# Mutating a minibinder against a bacterial HD domain-containing protein

The target was a bacterial HD domain-containing protein.

Target sequence: MNRKQAYELLIKYLYNKNLLKHSLAAEASMKTIYKHLHGEDLNEIEQEKWGIAGLLHDIDYQLAQETNQLDKHGLLIFEKEPGVIPEDIAHAIRTHNFENTKETPVTDIAWAIACADQLTGFIVAAALVHPDKKLEPLTSEFIKNRMKEKSFAKGANRESILLCEEKLGIPLNTFIELILSSMKSISNQLEL

Starting binder: RRRRRRRRSAEDEPEVEEIVRRAMDAFDRHGIHAAFGLLEILARLPDDGNVDAARADLEELAR

Backbone model:
């Protein structure tokens, strides 16, 4: 599956513009995490696959919401499109919503999206309280300080974000820098 | 002035703070999937200052 095929599949099920922006943020974040983990030895085909996992991770969210099946989020797409999504991407989709799907991540790609998903949302929450309401003025220091405030942005799962250290070997401060820079790099697509 | 924004005054600041607080309450209830929608609504406040429209949009998004 290449990115063009993945995007065509995505928009068949996910057409809310703000959910699409979240998917684009996840794609950019996954490609940056892959590059960080592999450095000079990066494989462009593999990096694209990590991006596609981010792009597709929420593919059935709108369907699940509209049909009152949020408990099946991360599973419904395989009922609708059996055999279309490659298994390593399929595993990442099923496990990013682990508490509901009861399948635990067993790959780096799956742990990466499970952690990054929540941090992308957290970063947008930080923009909500920033005077400018934009990504550009946000700093990793601002995000890091907001992470320390337990009452801030309780809608994001901090425990999932913090697993970046144990599961990916990436210190939290580095993880924040990676995700924030990823989202800024596509700010035109996010309209931020 | 097609792009000119209404200037905010000191009287508008408490209403903006209330809108931000309501947006964060919605984020805390609905989670990260609400995030970009909430930001779209709030991004107009620095330029537009239309608190009533933002409040109505927040009620719709929070459903």
């Amino acid at each position: 599956m290449n990115r063009k095929q993945a995007y065509e599949l995505l928009i068949k099920y996910l057409y809310n513009k703000n959910l699409l922006k979240h998917s684009l943020a996840a794609e950019a974040s996954m490609k940056t995490i892959y590059k960080h983990l592999h450095g000079e030895d990066l494989n462009e085909i593999e990096q694209e696959k990590w991006g596609i996992a981010g792009l597709l991770h929420d593919i059935d969210y709108q369907l699940a919401q509209e049909t009152n099946q949020l408990d099946k989020h991360g599973l419904l797409i395989f009922e609708k499109e059996p055999g279309v999504i490659p298994e390593d991407i399929a595993h990442a989709i099923r496990t990013h919503n682990f508490e509901n799907t009861k399948e635990t991540p067993v790959t780096d790609i799956a742990w990466a999206i499970a952690c990054a998903d929540q941090l992308t949302g957290f970063i947008v929450a930080a923009a909500l309280v920033h005077p400018d309401k934009k990504l550009e003025p946000l700093t990793s220091e601002f995000i890091k300080n907001r992470m320390k405030e337990k009452s801030f942005a309780k809608g994001a799962n901090r425990e999932s974000i913090l697993l970046c250290e144990e599961k990916l070997g990436i210190p939290l401060n580095t993880f924040i820098e990676l995700i924030l820079s990823s989202m800024k790099s596509i700010s035109n697509q996010l309209e931020l | 002035r097609r792009r000119r924004r209404r200037r905010r005054s000191a009287e508008d600041e408490p209403e903006v703070e209330e809108i931000v607080r309501r947006a964060m309450d919605a984020f805390d209830r609905h989670g990260i999937h609400a995030a970009f929608g909430l930001l779209e609504i709030l991004a107009r406040l620095p330029d537009d200052g239309n608190v009533d429209a933002a409040r109505a949009d927040l009620e719709e998004l929070a459903r």

All structures were computed, and every statement about binding rests on a prediction of the interface, not on a measurement.

## Helix 1 and the middle of helix 2

Step 1 introduced M24F into the starting design, the first reference. Met24, in binder helix 1, lay against target Leu128, Val129, Phe152 and Ala153. The modelled interaction got weaker. The phenylalanine no longer reached Ala153, and binder Leu38 lost target Leu128, suggesting that a rigid ring fitted this hydrophobic patch less well than flexible methionine.

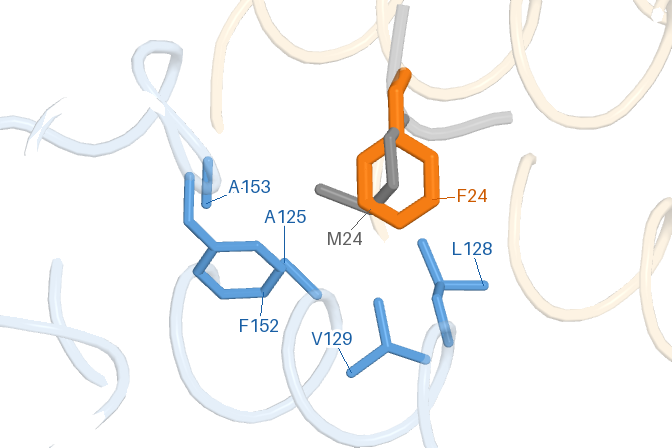
M24F near target Leu128, Val129, Phe152 and Ala153, with the old side chain gray, the new one orange and target residues blue. Only one of the repeated predictions is pictured each time, with dashes for its possible hydrogen bonds; the text follows the consensus of the predictions, so the two can differ.

Step 2 combined F27L, D28P and P46K. Binder Phe27 covered target Gly121, Ala125, Ala153, Gly155 and Ala156; Asp28 hydrogen-bonded to the backbone of target Lys154 and Gly155; and Pro46 touched target Lys133. Predicted binding was severely impaired, and the binder could not be placed reliably. Proline may have disrupted helix 1, but the three effects could not be separated.

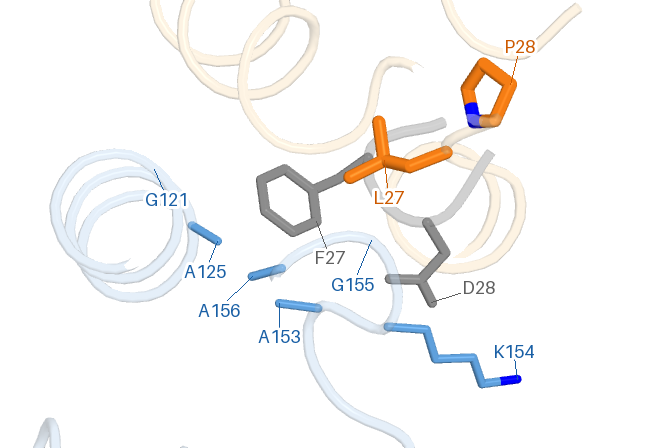
F27L and D28P beside target Gly121, Ala125 and the Ala153 to Ala156 loop.

Step 3 made F36I, L38A and P46N, all in helix 2. Binder Phe36 sat among target Asn18, Lys21, His22, Ala25, Val124, Leu190 and Leu192, while Leu38 met target Leu128 and Pro46 met target Lys133. This variant was predicted to bind much more weakly. Ile36 reached only Lys21 and His22, Ala38 still touched Leu128, and Asn46 grazed target Asp132 and Lys133. An underfilled pocket at position 36 was a plausible cause, though not an isolated one.

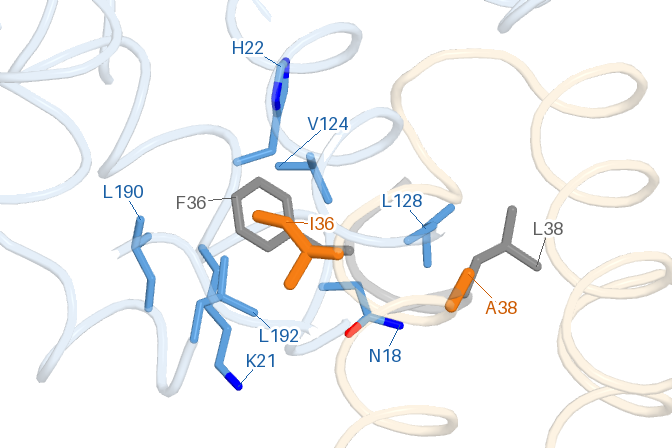
F36I and L38A with target Lys21, His22, Val124, Leu128, Leu190 and Leu192.

Step 4 tested D28T, replacing the binder aspartate that bonded to the backbone of target Lys154 and Gly155. The mutation was predicted to impair binding. Threonine stayed against Lys154 but made neither hydrogen bond, and binder Phe27 lost target Gly121. The short, branched side chain probably could not bring its polar group to the loop.

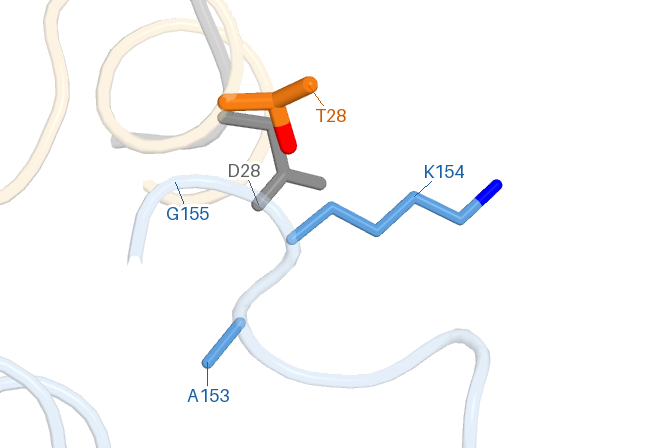
D28T next to target Ala153, Lys154 and Gly155.

## The leucines facing target Leu128

Step 5, L42A, shortened a helix 2 side chain that rested on target Leu128 and Lys133. The modelled interaction became far weaker. Alanine still touched both, but binder Leu39 lost them and binder Phe36 lost target Leu192, while a few contacts formed elsewhere. Leucine's bulk may have kept this stretch of helix properly seated.

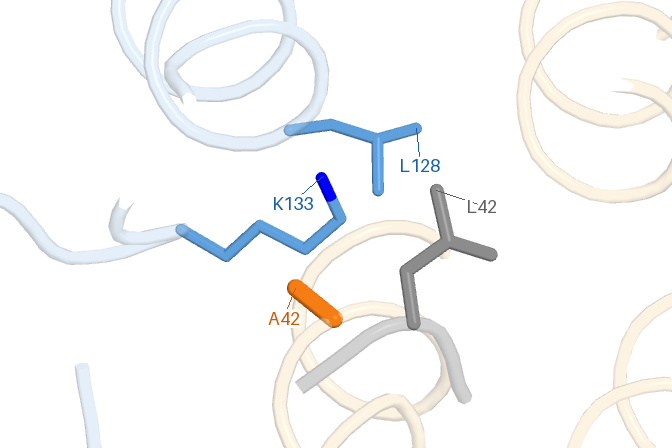
L42A facing target Leu128 and Lys133.

In step 6, L38E replaced another binder leucine in contact with target Leu128. Predicted binding fell sharply, and no dependable arrangement of the complex emerged. Burying a carboxylate against a hydrophobic side chain, without a compensating partner, was probably too costly.

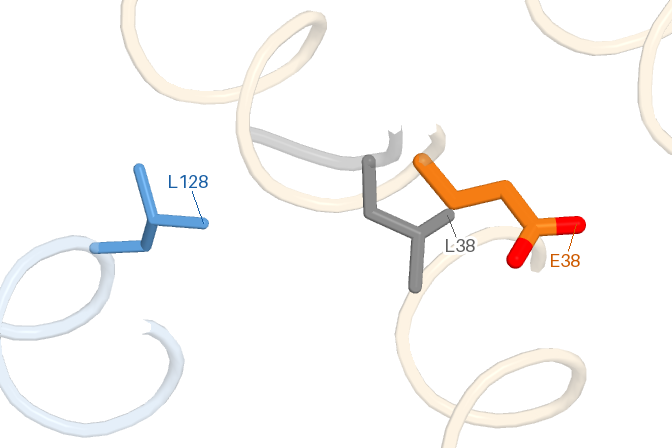
L38E opposite target Leu128.

## The aromatic side chains

Step 7 brought together F27I, H33A and P46V. Binder Phe27 lay over target Gly121, Ala125 and the Ala153 loop, and Pro46 touched target Lys133. His33, in binder helix 2, nestled against target Leu19, Asp58 and Tyr61 and hydrogen-bonded to Asp58. The variant was predicted to bind far more weakly, and its position on the target was uncertain. Removing two rings at once might explain this, but no single mutation could be blamed.

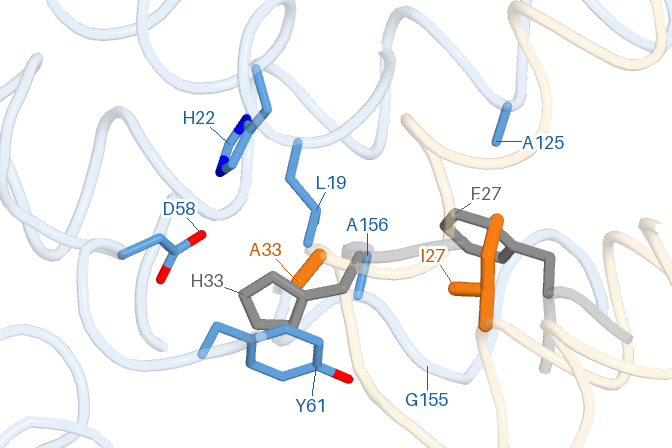
F27I and H33A with target Leu19, Asp58, Tyr61, Ala125, Gly155 and Ala156.

Step 8 applied F27I alone, at the binder ring spanning the target's glycines and alanines. This too was predicted to impair binding greatly. Isoleucine retained only target Ala125. Binder Glu40 gained a salt bridge to target Lys21 but also approached the like charge of target Glu191. A surface made of such small residues seemed to need a broad, flat side chain to cover it.

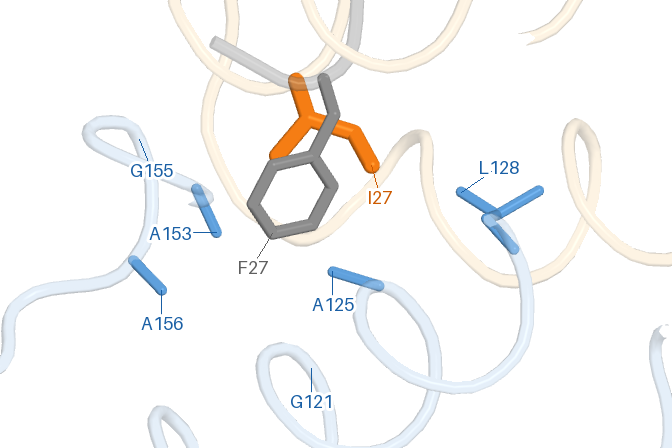
F27I against target Gly121, Ala125, Ala153, Gly155 and Ala156.

Step 9 was H33V, at the binder histidine touching target Leu19, Asp58 and Tyr61. The modelled interaction weakened greatly. Valine kept only Tyr61, and binder Glu40 lost its hydrogen bond to target Asn18. With no polar group and a shorter reach, valine presumably left Asp58 without its partner and the site partly empty.

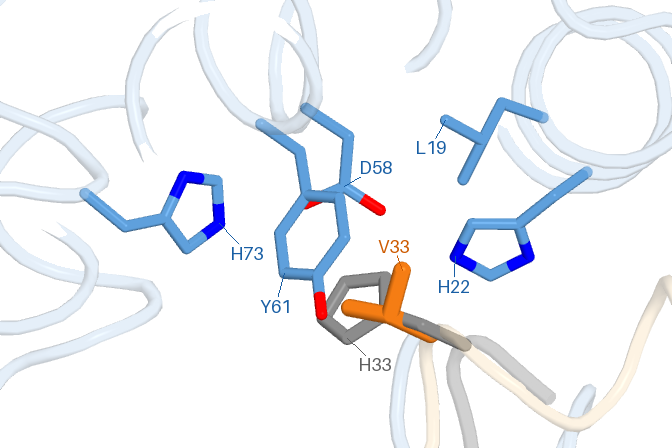
H33V near target Leu19, Asp58 and Tyr61.

Step 10, F36Q, exchanged the binder ring lodged between the target's Asn18 to Ala25 helix and its Val124, Leu190 and Leu192. Much weaker binding was predicted, and the binder shifted. Gln36 touched only target Asn18 and Leu19, with a backbone hydrogen bond to Asn18, while binder Leu39 lost target Leu128 and Lys133. Like isoleucine earlier, glutamine missed the pocket's hydrophobic wall, suggesting that the large ring helped fix the binder's position.

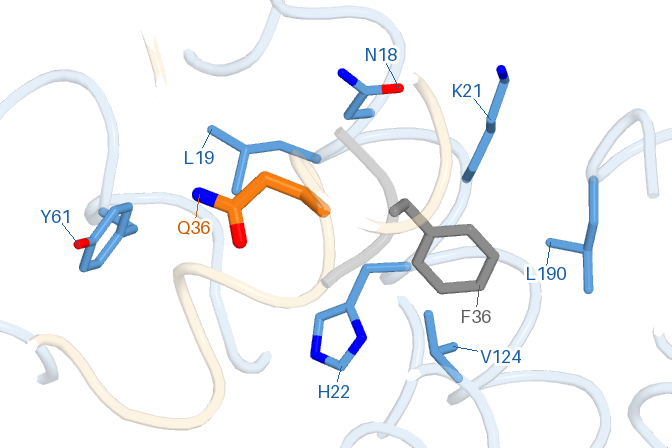
F36Q among target Asn18, Leu19, Lys21, His22, Val124 and Leu190.

Step 11 joined R8F, H33Q and P46M. Binder Arg8, in a loop, had no lasting target contact; His33 met target Leu19, Asp58 and Tyr61; and Pro46 met target Lys133. Together they were predicted to impair binding severely. Phe8 found no steady partner, and Met46 touched Lys133. Gln33 kept Tyr61 and the bond to Asp58 but lost Leu19, and binder Leu39 lost target Leu128 and Lys133. Poorer filling at position 33 may have contributed, although the mutations were confounded.

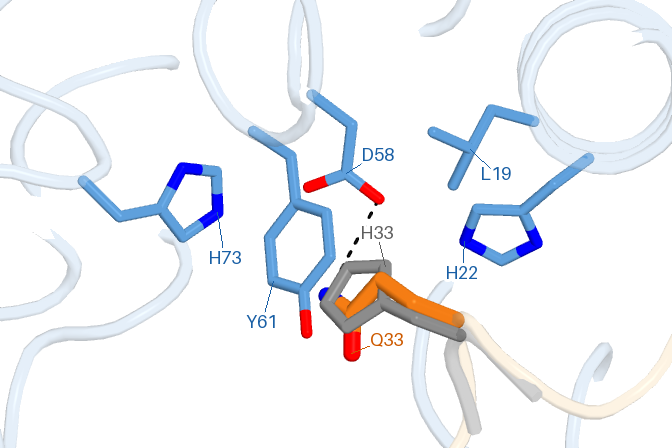
H33Q beside target Leu19, Asp58 and Tyr61.

Step 12 made F36P, L39D and A43L. Binder Phe36 occupied its pocket, Leu39 contacted target Val124, Ala127, Leu128, Lys133 and Leu192, and Ala43 just brushed target Lys133. The modelled interaction was far weaker, with no trustworthy binding geometry. Either a proline within helix 2 or a charge in a hydrophobic groove could have been responsible.

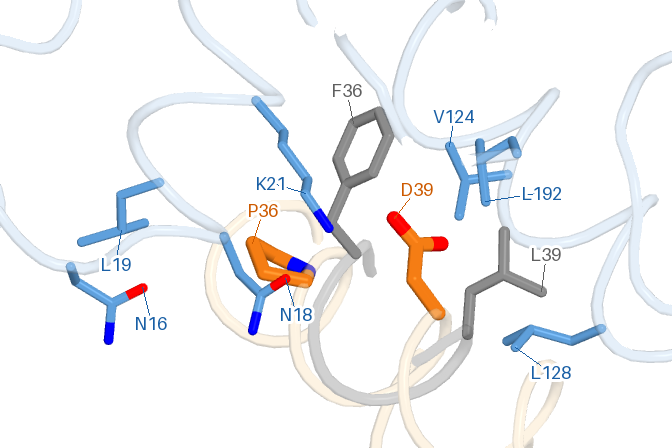
F36P and L39D, laid onto the reference's pose, with target Asn18, Lys21, Val124, Leu128 and Leu192.

## The interface rim and its neighbours

Step 13 combined V20T, D28N and G37A. In helix 1, binder Val20 touched target Val129 and Asp28 bonded to the backbone of target Lys154 and Gly155; in helix 2, Gly37 scarcely reached target Asn18. The variant was predicted to bind more tightly and became the reference, carrying all three mutations forward. Thr20 kept Val129 and added a hydrogen bond to target Lys133. Asn28 preserved the backbone bonds that threonine had lost, and Ala37 settled against Asn18. The added contacts, or alanine's greater helix propensity, may have helped, but no mutation could be credited individually.

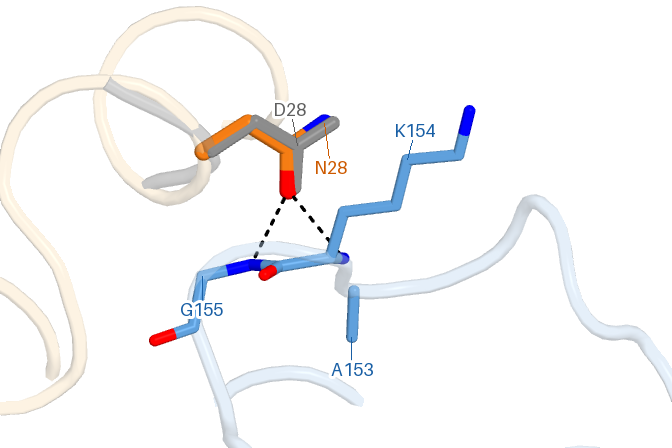
D28N beside target Ala153, Lys154 and Gly155.

Step 14 added F27Q, A35I and A43M to this reference. Binder Phe27 covered the target's glycine and alanine patch, Ala35 lay against target Val124, and Ala43 was at the fringe of target Lys133. Predicted binding weakened drastically, leaving the binder's placement unresolved. Loss of the ring would fit step 8, though crowding at position 35 was also possible.

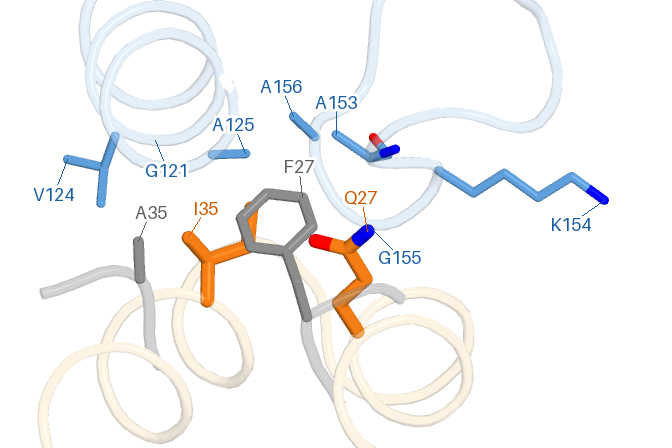
F27Q and A35I with target Gly121, Val124, Ala125 and the Ala153 to Ala156 loop.

Step 15, A43D, put a charge where binder Ala43 had only skimmed target Lys133. The modelled interaction got weaker. Asp43 formed a salt bridge with target Lys134, but binder Thr20 lost its hydrogen bond to Lys133 and binder Pro46 lost contact with that lysine. An exposed ion pair apparently did not repay the disturbance around Lys133.

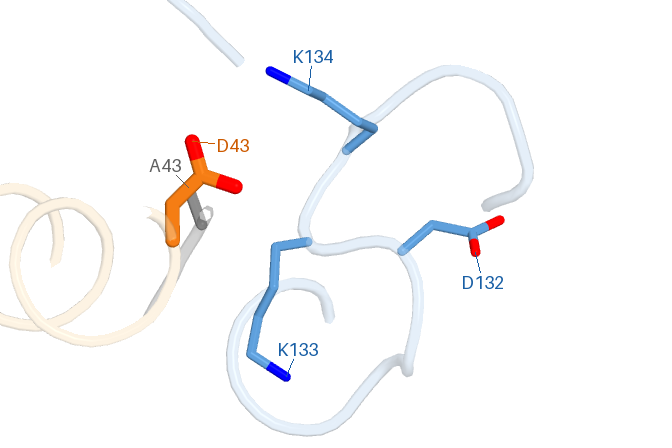
A43D near target Asp132, Lys133 and Lys134.

Step 16 tested H33N, where the binder histidine touched target Leu19 and Tyr61 and bonded to target Asp58. Binding was predicted to be weaker. Asparagine kept Tyr61 and the Asp58 bond but, like valine and glutamine, lost Leu19; binder Thr20 also lost its bond to target Lys133. The site seemed to favor the ring's shape as well as its polarity.

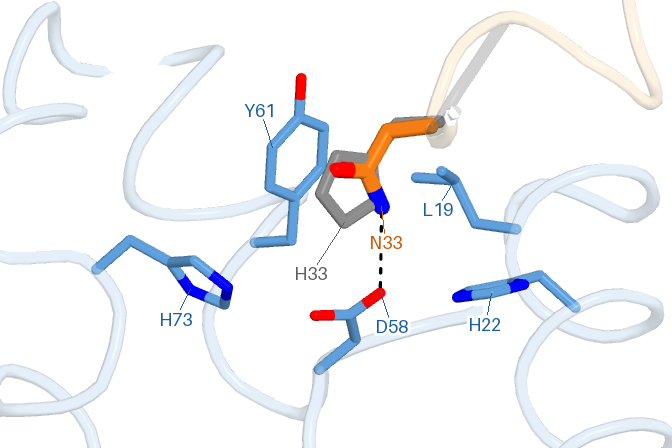
H33N with target Leu19, Asp58 and Tyr61.

Step 17 made P46M alone, replacing the binder proline next to target Asp132 and Lys133. The mutation was predicted to improve binding and was kept. Met46 touched only Lys133, so the contacts did not explain the gain; methionine may simply have suited helix 2 better. This also suggested that the loss in step 11 came from the accompanying mutations, although the reference had since changed.

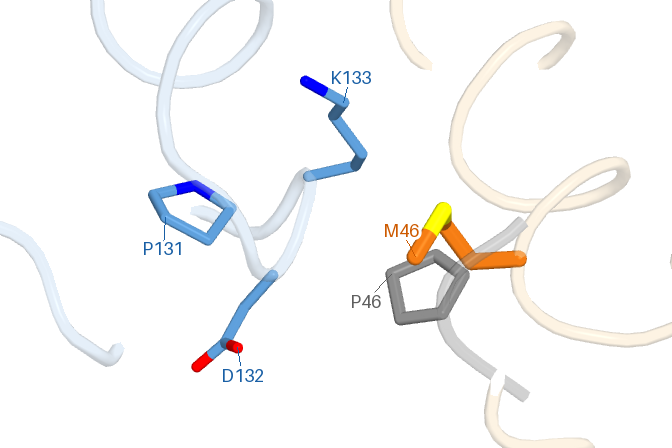
P46M beside target Pro131, Asp132 and Lys133.

## What the predictions favor

The best design carried V20T, D28N, G37A and P46M. It was predicted to bind much more tightly than the starting binder, with a confidently modelled interface.

Final binder: RRRRRRRRSAEDEPEVEEITRRAMDAFNRHGIHAAFALLEILARLMDDGNVDAARADLEELAR

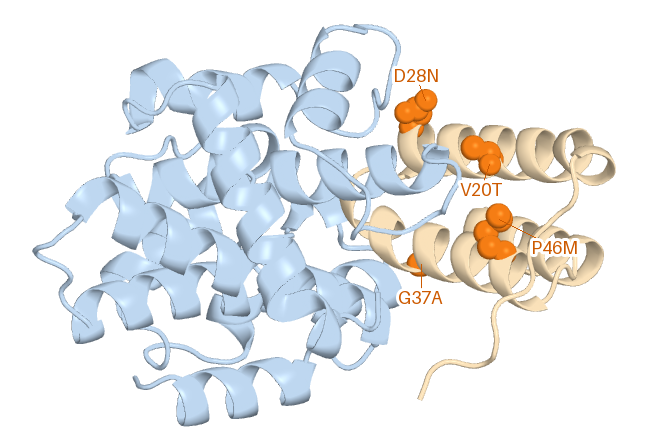
The final complex, with the target pale blue, the binder pale orange and side chains that differ from the start as orange spheres.

The predictions favor three binder rings: Phe27 over the target's glycines and alanines, His33 bonding to target Asp58 while reaching Leu19 and Tyr61, and Phe36 filling the pocket beside target Val124, Leu190 and Leu192. Around target Leu128 they favor flexible Met24 and leucines at binder positions 38 and 42, together with Leu39, which was never mutated alone. Binder Ile32 and Glu40 also contacted the target but went untested.

At the rim, they favor asparagine or aspartate at binder position 28 to bond with the target backbone, Thr20 and Ala37 as tested together with Asn28, and methionine at 46. They disfavor replacing the rings with smaller or non-aromatic side chains, trimming Leu42, placing charge against target Leu128, and gaining a surface salt bridge at the expense of contacts with target Lys133.